An isoleucine lying between an alanine and a cysteine in an N-terminal loop marked one edge of the binding site on the target, an HNH endonuclease from Clostridium. The site continued across a short strand and onto a helix bearing leucines, alanines and lysines. All structures and binding effects described here were computed estimates and would need confirmation by experiment.

Target sequence: MSSEIHFCAICGSSYAVEDHHIMFRSQIKPLEKCPYNHIYLCPKHHRDPKEGVHFNAELDAKLKAAFKLQLEKLFTKDTYTLREIRDILKIGNNAVNKLCKNMWTYEGRYKRDDIIRACTSKYIE

Starting binder sequence: NSASYRRYGKKRKALFEKKAKENKGRSSKLFEAYSFGIDLIDKFLRTGELEYLILAAQHVANTIAEVQ

Backbone model:
Amino acid sequence: MSSEIHFCAICGSSYAVEDHHIMFRSQIKPLEKCPYNHIYLCPKHHRDPKEGVHFNAELDAKLKAAFKLQLEKLFTKDTYTLREIRDILKIGNNAVNKLCKNMWTYEGRYKRDDIIRACTSKYIE
Amino acid sequence: NSASYRRYGKKRKALFEKKAKENKGRSSKLFEAYSFGIDLIDKFLRTGELEYLILAAQHVANTIAEVQ
Repeated sequence: MSSEIHFCAICGSSYAVEDHHIMFRSQIKPLEKCPYNHIYLCPKHHRDPKEGVHFNAELDAKLKAAFKLQLEKLFTKDTYTLREIRDILKIGNNAVNKLCKNMWTYEGRYKRDDIIRACTSKYIE
Repeated sequence: NSASYRRYGKKRKALFEKKAKENKGRSSKLFEAYSFGIDLIDKFLRTGELEYLILAAQHVANTIAEVQ
């Protein structure tokens, strides 16, 4: 979390901005504390009944698409150890274990595309 | 709407250009973050794909948080 004033990722307003989880806790709980899963939105783009993300499926899809692009930038190698995934996503040991528990390993390592899919599984398709 | 998002992108690009100049020779990490953000905003302005505007803002914000 930044200690500075936060700005809306859409419009740049600093007015009443709130933290929004791109993948909700109910969707992918292991990402709760991952800083790349947090984004700040002003009331117009967060809660407004016409333009806010909670009422605008197109905007929500674009936030999730941006999150996937961020993951693609963070994960540049073909495979990773569990510890590397933990450190890149900046989450706890229990969280990374839960994130990866149903994933296939290949000589003790996890494939890049499987990691990204695990982080976006229910809401990218 | 599309016109509003383009206006936001142009304003943010100008801000990132100013911030990149301020950080050149001071913080390579911040300079590179703002420069990459500018490239993303340009891609948004060319394609209309909003995810690039969002990523530009998020990447810069996350980099600022990391260097503090």

The binder was a 68-residue minibinder. Its helix 1 met the target loop around Ile10, while helix 3 ran along the target helix from Lys62 to Gln70 and reached Tyr36. Each variant was built on and compared with the reference, meaning the best design up to that point, initially the starting binder.

## Variant 1: positions 55 and 62

Under Leu55→Phe and Asn62→His, interaction with the target was predicted to be strongly disfavoured. In helix 3, Phe55 kept the leucine's contacts with target Leu69 and Gln70 and added Ala66 and Lys73. His62 lay against target Tyr36 as the asparagine had, and binder His59 gained contact with Lys73.

In helix 1, however, Tyr5 and Tyr8 lost target Ile10, and Tyr8 also lost Cys11. Loosening at that end may have outweighed the gains, although neither substitution could be blamed individually. The starting binder remained the reference.

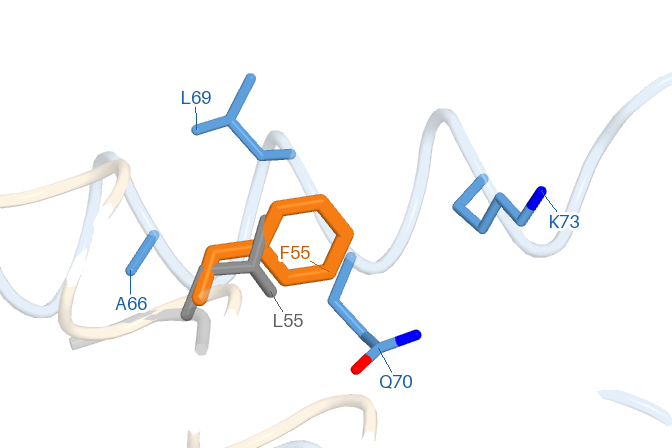
Leu55→Phe beside target Ala66, Leu69, Gln70 and Lys73, with the old side chain in gray, the new one in orange and target residues in blue. Here and below, any dashes link polar atoms that lie close in one sampled model; only those that persist from model to model count as bonds in the text.

## Variant 2: positions 5 and 51

In the variant with Tyr5→Lys and Glu51→Ala, the binder's modelled hold on the target was much weaker. No reliable bound arrangement emerged. In the reference, Tyr5 rested on target Ile10, while Glu51 in helix 3 formed a salt bridge with Lys62 and lay across Ala65, Ala66 and Leu69. Alanine offers neither that charge nor that reach, and lysine lacks a flat ring, so either substitution could have contributed. Both were discarded.

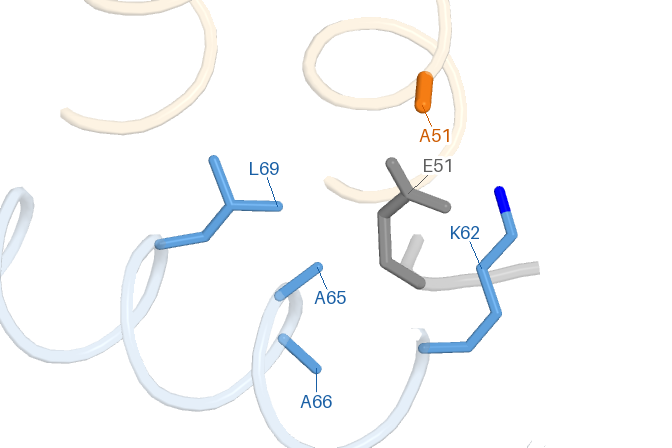
Glu51→Ala, with the variant overlaid on the earlier design's pose, near target Lys62, Ala65, Ala66 and Leu69.

## Variant 3: positions 1, 39 and 62

With Asn1→Gln, Asp39→Lys and Asn62→His, the binder was expected to bind more avidly. Position 1, at the terminus, and position 39, in helix 2, had no persistent target contact before or after. His62 again lay on target Tyr36, while binder Gln58 lost its hydrogen bond to that residue's backbone.

An imidazole ring may suit the tyrosine better than a small amide, but the contacts did not clearly explain the gain. All three substitutions were carried into the new reference.

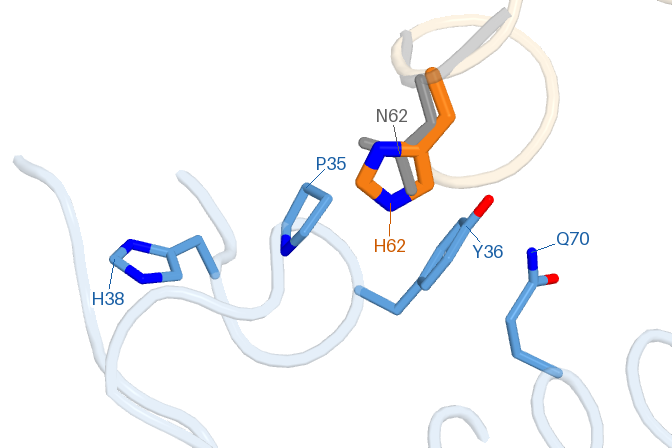
Asn62→His among target Pro35, Tyr36, His38 and Gln70.

## Variant 4: positions 49 and 66

The substitution set Glu49→Gly and Glu66→Gln roughly matched the reference in predicted binding. Glycine in the loop before helix 3 removed a salt bridge to target Lys62. Gln66 gave up the salt bridge to target Lys90 and hydrogen-bonded to Tyr36 instead. These ion pairs apparently contributed little, as is common where water competes for the charges, or the new bond compensated. The reference was kept.

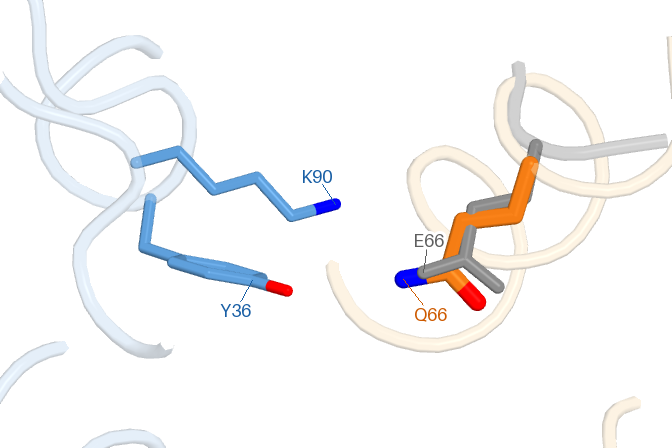
Glu66→Gln with target Tyr36 and Lys90.

## Variant 5: positions 5, 58 and 64

Next came Tyr5→Gln, Gln58→Asn and Ile64→Val, which hurt predicted binding. Gln5 only grazed target Ile10. Asn58 preserved the hydrogen bond to the target's His38 backbone and the contact with Ile39, and position 64 stayed off the interface.

Binder Tyr8 exchanged target His45 for Gly12, and Arg12 lost its hydrogen bonds to the Ala9 and Ile10 backbone. His59 gained contacts with target Gln70 and Lys73, but a poorer seating of helix 1 plausibly dominated. The substitutions were dropped.

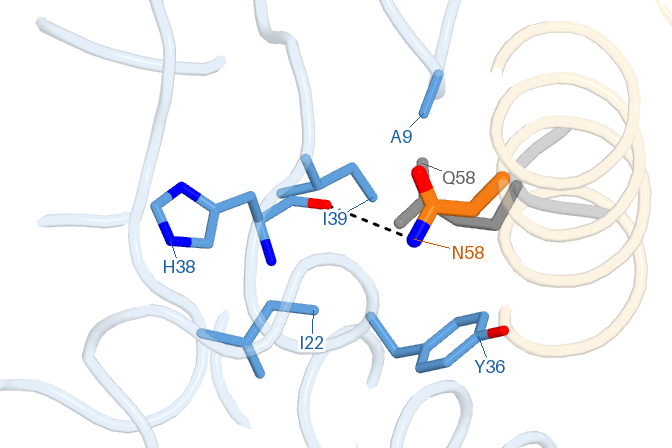
Gln58→Asn near target Ala9, Ile22, Tyr36, His38 and Ile39.

## Variant 6: positions 8, 49 and 55

For the binder carrying Tyr8→Phe, Glu49→Asp and Leu55→Ile, the computed association was heavily disfavoured relative to the reference. Tyr8 had touched target Ile10, Cys11 and His45, whereas Phe8 retained only Cys11, and binder Arg12 lost its bond to the Ile10 backbone. The shorter Asp49 scarcely reached target Lys62. Ile55 still met Leu69 and Gln70, and binder His62 added Pro35.

Because variant 4 had tolerated losing the Glu49 salt bridge, the likelier causes were reduced coverage of the target loop or the β-branched isoleucine, which suits a helix less well than leucine. The reference stood.

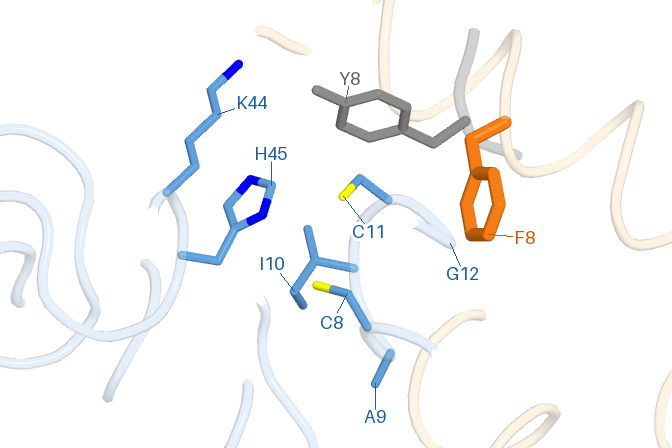
Tyr8→Phe beside the target loop from Cys8 to Gly12, with Lys44 and His45.

## Variant 7: positions 55 and 57

Under Leu55→Ile and Ala57→Leu, the predicted interaction was strongly disfavoured. The binder could not be placed on the target with confidence. Ala57 in helix 3 had sat directly against target Ala9, where a leucine may have found no room. Ile55, replacing the leucine on target Leu69 and Gln70, was shared with variant 6 and also remained suspect. Neither was retained.

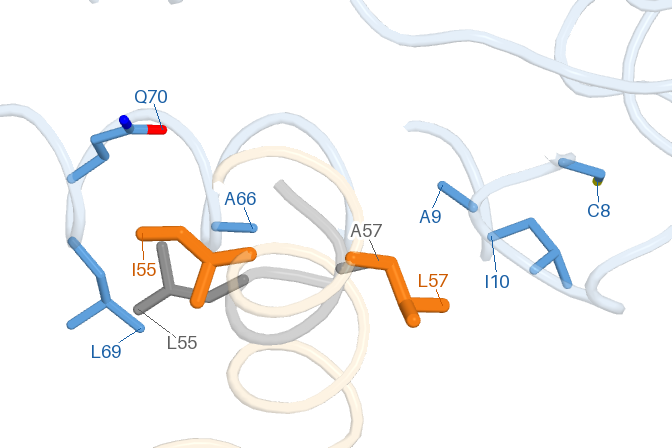
Leu55→Ile and Ala57→Leu with target Cys8, Ala9, Ile10, Ala66, Leu69 and Gln70.

## Variant 8: positions 39 and 62

In the Lys39→Glu and His62→Asn variant, the predicted hold on the target was weaker. Position 39 again made no lasting contact. Asn62 merely brushed target Pro35, Tyr36 and Gln70, replacing the histidine's firmer contact with Tyr36, although binder Gln58 regained its bond to the Tyr36 backbone.

This near reversal of variant 3 supported His62, Lys39 or both, without separating ring packing from an indirect effect of charge. The reference kept both residues.

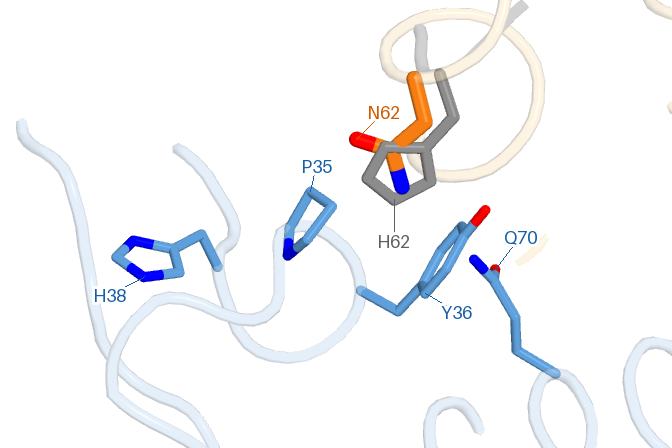
His62→Asn among target Pro35, Tyr36, His38 and Gln70.

## Variant 9: positions 54 and 62

With Ile54→Tyr and His62→Asn, the binder was expected to bind far less avidly. No dependable complex was obtained. Ile54 in helix 3 had bridged target Ile10 in the loop and Lys62, Leu63 and Ala66 in the helix. A long, rigid tyrosine with a polar tip probably fitted this largely nonpolar recess poorly. Asn62 also removed the ring facing target Tyr36, but it had been compatible with a defined complex before, which pointed toward position 54. The variant was set aside.

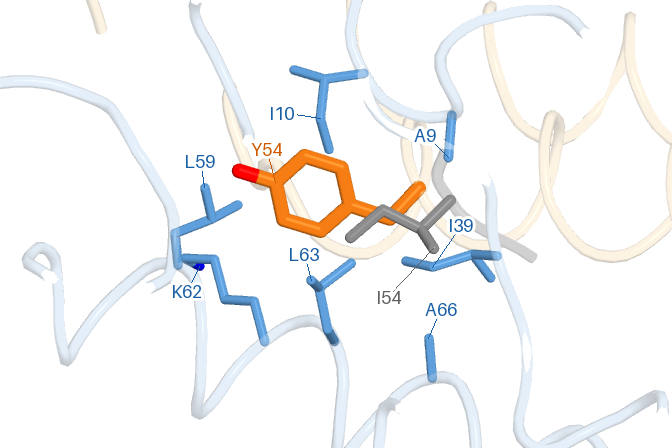
Ile54→Tyr amid target Ala9, Ile10, Ile39, Leu59, Lys62, Leu63 and Ala66.

## Variant 10: positions 12, 49 and 50

The set Arg12→Lys, Glu49→His and Leu50→Ala fell far short of the reference in modelled binding. Arginine's guanidinium group had hydrogen-bonded to the backbone of target Ala9 and Ile10, but the shorter lysine made no stable contact. His49 lost the salt bridge to target Lys62, which Ala50 still touched with a smaller surface.

Binder Tyr8 also lost target His45, and Ala57 lost Ala9. A broad retreat from the target loop may have accounted for the decline, and none of the substitutions was kept.

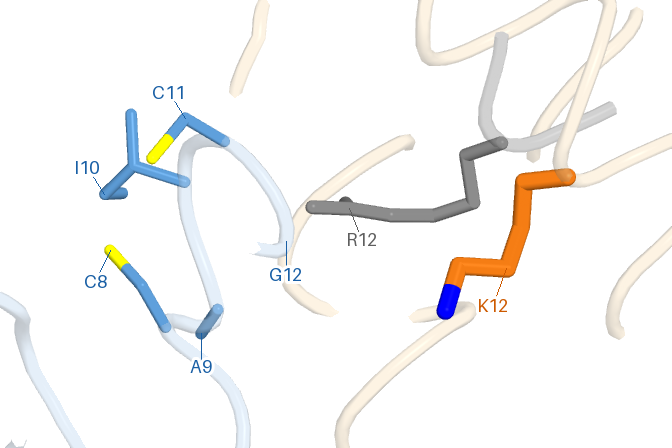
Arg12→Lys facing the target loop from Cys8 to Gly12.

## Variant 11: positions 12 and 62

Turning to Arg12→His and His62→Arg, this pair severely hurt predicted binding. His12 engaged more of the target loop than arginine had, bonding to the backbone of Cys8, Ala9, Ile10 and Gly12 and touching Cys11. Arg62 lay on target Pro35 as well as Tyr36. Binder Leu15 reached target Phe7, and Lys19 and Asn23 reached Glu4.

Meanwhile, binder Phe36 lost target Lys73, and Glu66 lost Lys90. The short histidine may have drawn the binder toward the loop at the expense of its fit elsewhere, but the contacts did not explain so large a decline. The reference was unchanged.

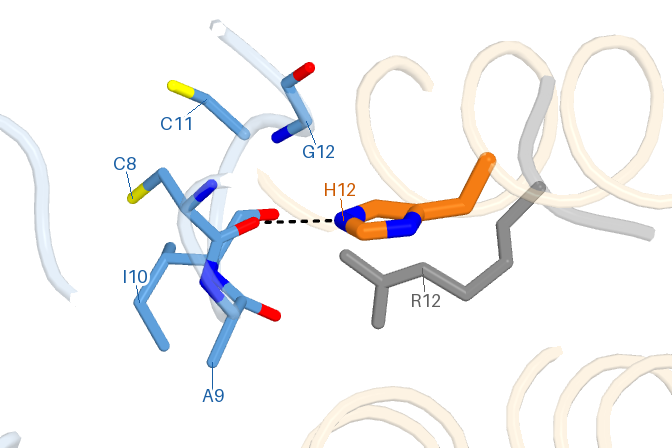
Arg12→His facing target Cys8, Ala9, Ile10, Cys11 and Gly12.

## Variant 12: positions 8 and 68

For the binder carrying Tyr8→His and Gln68→His, the predicted association was about on par with the reference. His8 kept target Ile10 and Cys11 but not His45, and terminal position 68 lost a marginal contact with target Glu4.

Binder Arg12 also lost its backbone hydrogen bonds, so neither these nor the His45 contact appeared indispensable. The comparison with Phe8 suggested that continued coverage of Ile10 mattered more. The substitutions were not adopted.

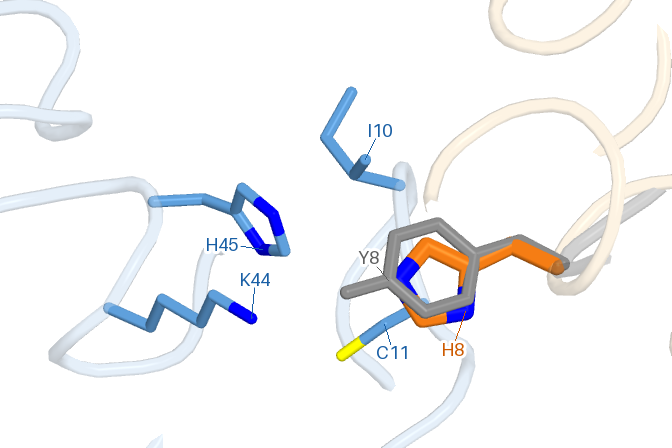
Tyr8→His near target Ile10, Cys11, Lys44 and His45.

## Variant 13: positions 6 and 24

Under Arg6→Lys and Lys24→Arg, the computed interaction was essentially unaffected. Neither position 6 in helix 1 nor position 24 in a loop engaged the target before or after. Both exchanges conserved positive charge, consistent with the neutral outcome, and the reference remained.

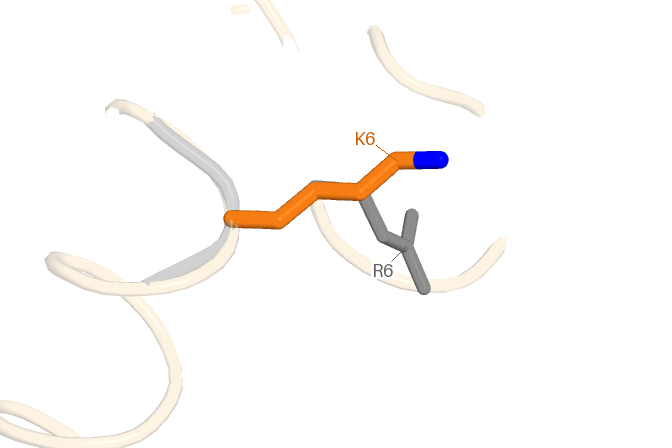
Arg6→Lys, with no target residue close enough to be drawn.

## Variant 14: positions 50, 66 and 68

In the variant with Leu50→Ala, Glu66→His and Gln68→Ile, the modelled hold was weaker. Ala50, at the start of helix 3, still met target Lys62 but offered less surface to its aliphatic stem. His66 traded the Lys90 salt bridge for a faint contact, without the bond to Tyr36 that Gln66 had formed. Ile68 settled against target Ser2.

Ala50 had also appeared in variant 10, hinting that leucine's bulk was useful, though it was never tested alone. The set was discarded.

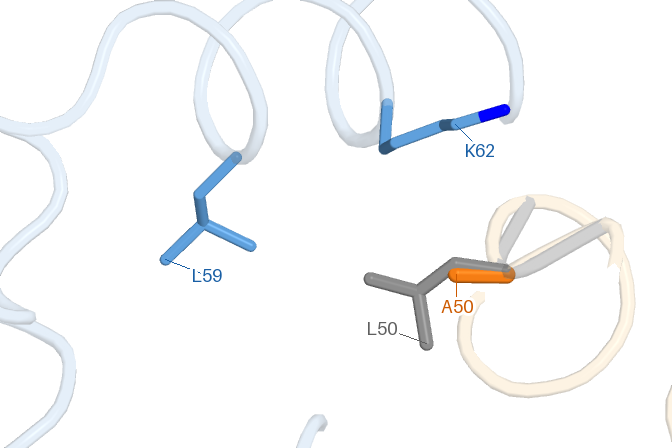
Leu50→Ala beside target Leu59 and Lys62.

## Variant 15: positions 55 and 61

With Leu55→Phe and Ala61→Arg, the binder was expected to bind more avidly. Phe55 again extended the contact with target Leu69 and Gln70 to Ala66 and Lys73. Ala61 had not reached the target, whereas Arg61 spanned the gap from helix 3 to hydrogen-bond to the His38 backbone and lie against Tyr40. Binder His62 added target Pro35.

Unlike in variant 1, which also contained Phe55 and His62, helix 1 kept its contacts. The effect of these rings thus seemed to depend on context, and the gain could not be assigned to Phe55 or Arg61 alone. Both entered the new reference.

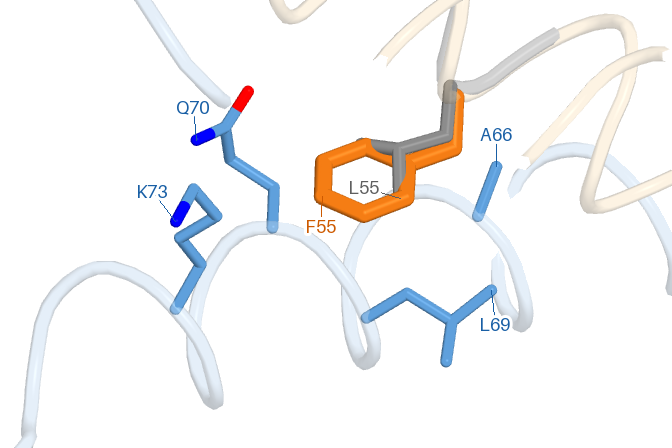
Leu55→Phe against target Ala66, Leu69, Gln70 and Lys73.

## Variant 16: positions 51 and 55

The set Glu51→Tyr and Phe55→Trp underperformed the reference in predicted binding. Tyr51 covered the same target residues as glutamate but could not form its salt bridge with Lys62. Trp55 gained a hydrogen bond to target Gln70 and kept Leu69 and Lys73, but lost Ala66.

Binder Tyr52 also lost target Leu69, and His62 lost Pro35. The missing charge, or crowding by larger rings a helical turn apart, may have unsettled helix 3. Neither substitution was kept.

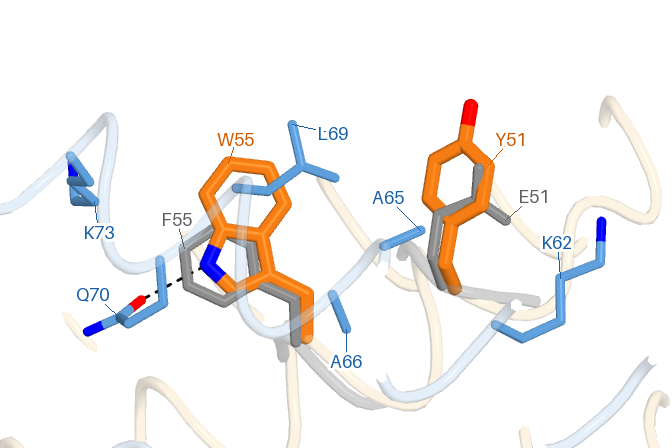
Glu51→Tyr and Phe55→Trp along target Lys62, Ala65, Ala66, Leu69, Gln70 and Lys73.

## The final design and the target's preferences

Variant 15 was the best design overall, carrying Asn1→Gln, Asp39→Lys, Leu55→Phe, Ala61→Arg and Asn62→His. It was predicted to bind far better than the starting binder, through a confidently modelled interface.

Final binder sequence: QSASYRRYGKKRKALFEKKAKENKGRSSKLFEAYSFGIKLIDKFLRTGELEYLIFAAQHVRHTIAEVQ

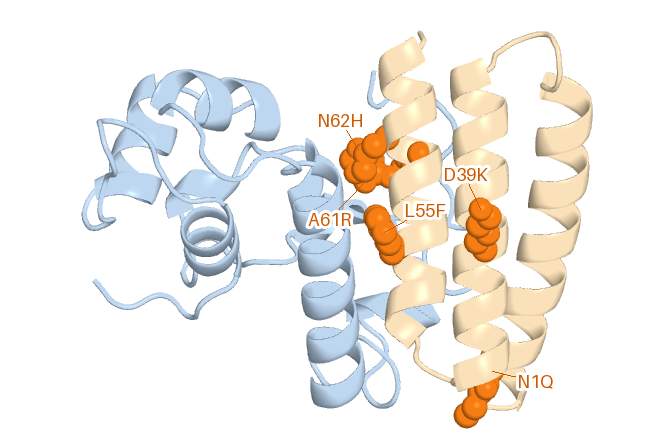
The whole final complex, with the target in pale blue, the binder in pale orange and side chains that differ from the start as orange spheres.

The predictions favoured a binder whose helix 3 fitted closely along the target helix while helix 1 covered the Ile10 loop. Because substitutions were always combined, individual preferences remained inferences. On helix 3, these were a compact aliphatic residue at 54 between target Ile10 and Leu63, a small one at 57 against Ala9, and phenylalanine at 55 across Ala66 to Lys73. Glutamate at 51 and leucine at 50 suited target Lys62. Toward the strand, the predictions favoured an amide at 58 and arginine at 61 for the target's His38 backbone, and histidine at 62 against Pro35 and Tyr36.

On helix 1, they favoured tyrosine at 5, tyrosine or histidine at 8, and arginine at 12 facing the loop backbone. The salt bridges from binder positions 49 and 66 appeared more negotiable. The predictions argued against added bulk at 54 or 57, isoleucine or tryptophan at 55, loss of the acid at 51, and new contacts gained at the cost of the fit elsewhere.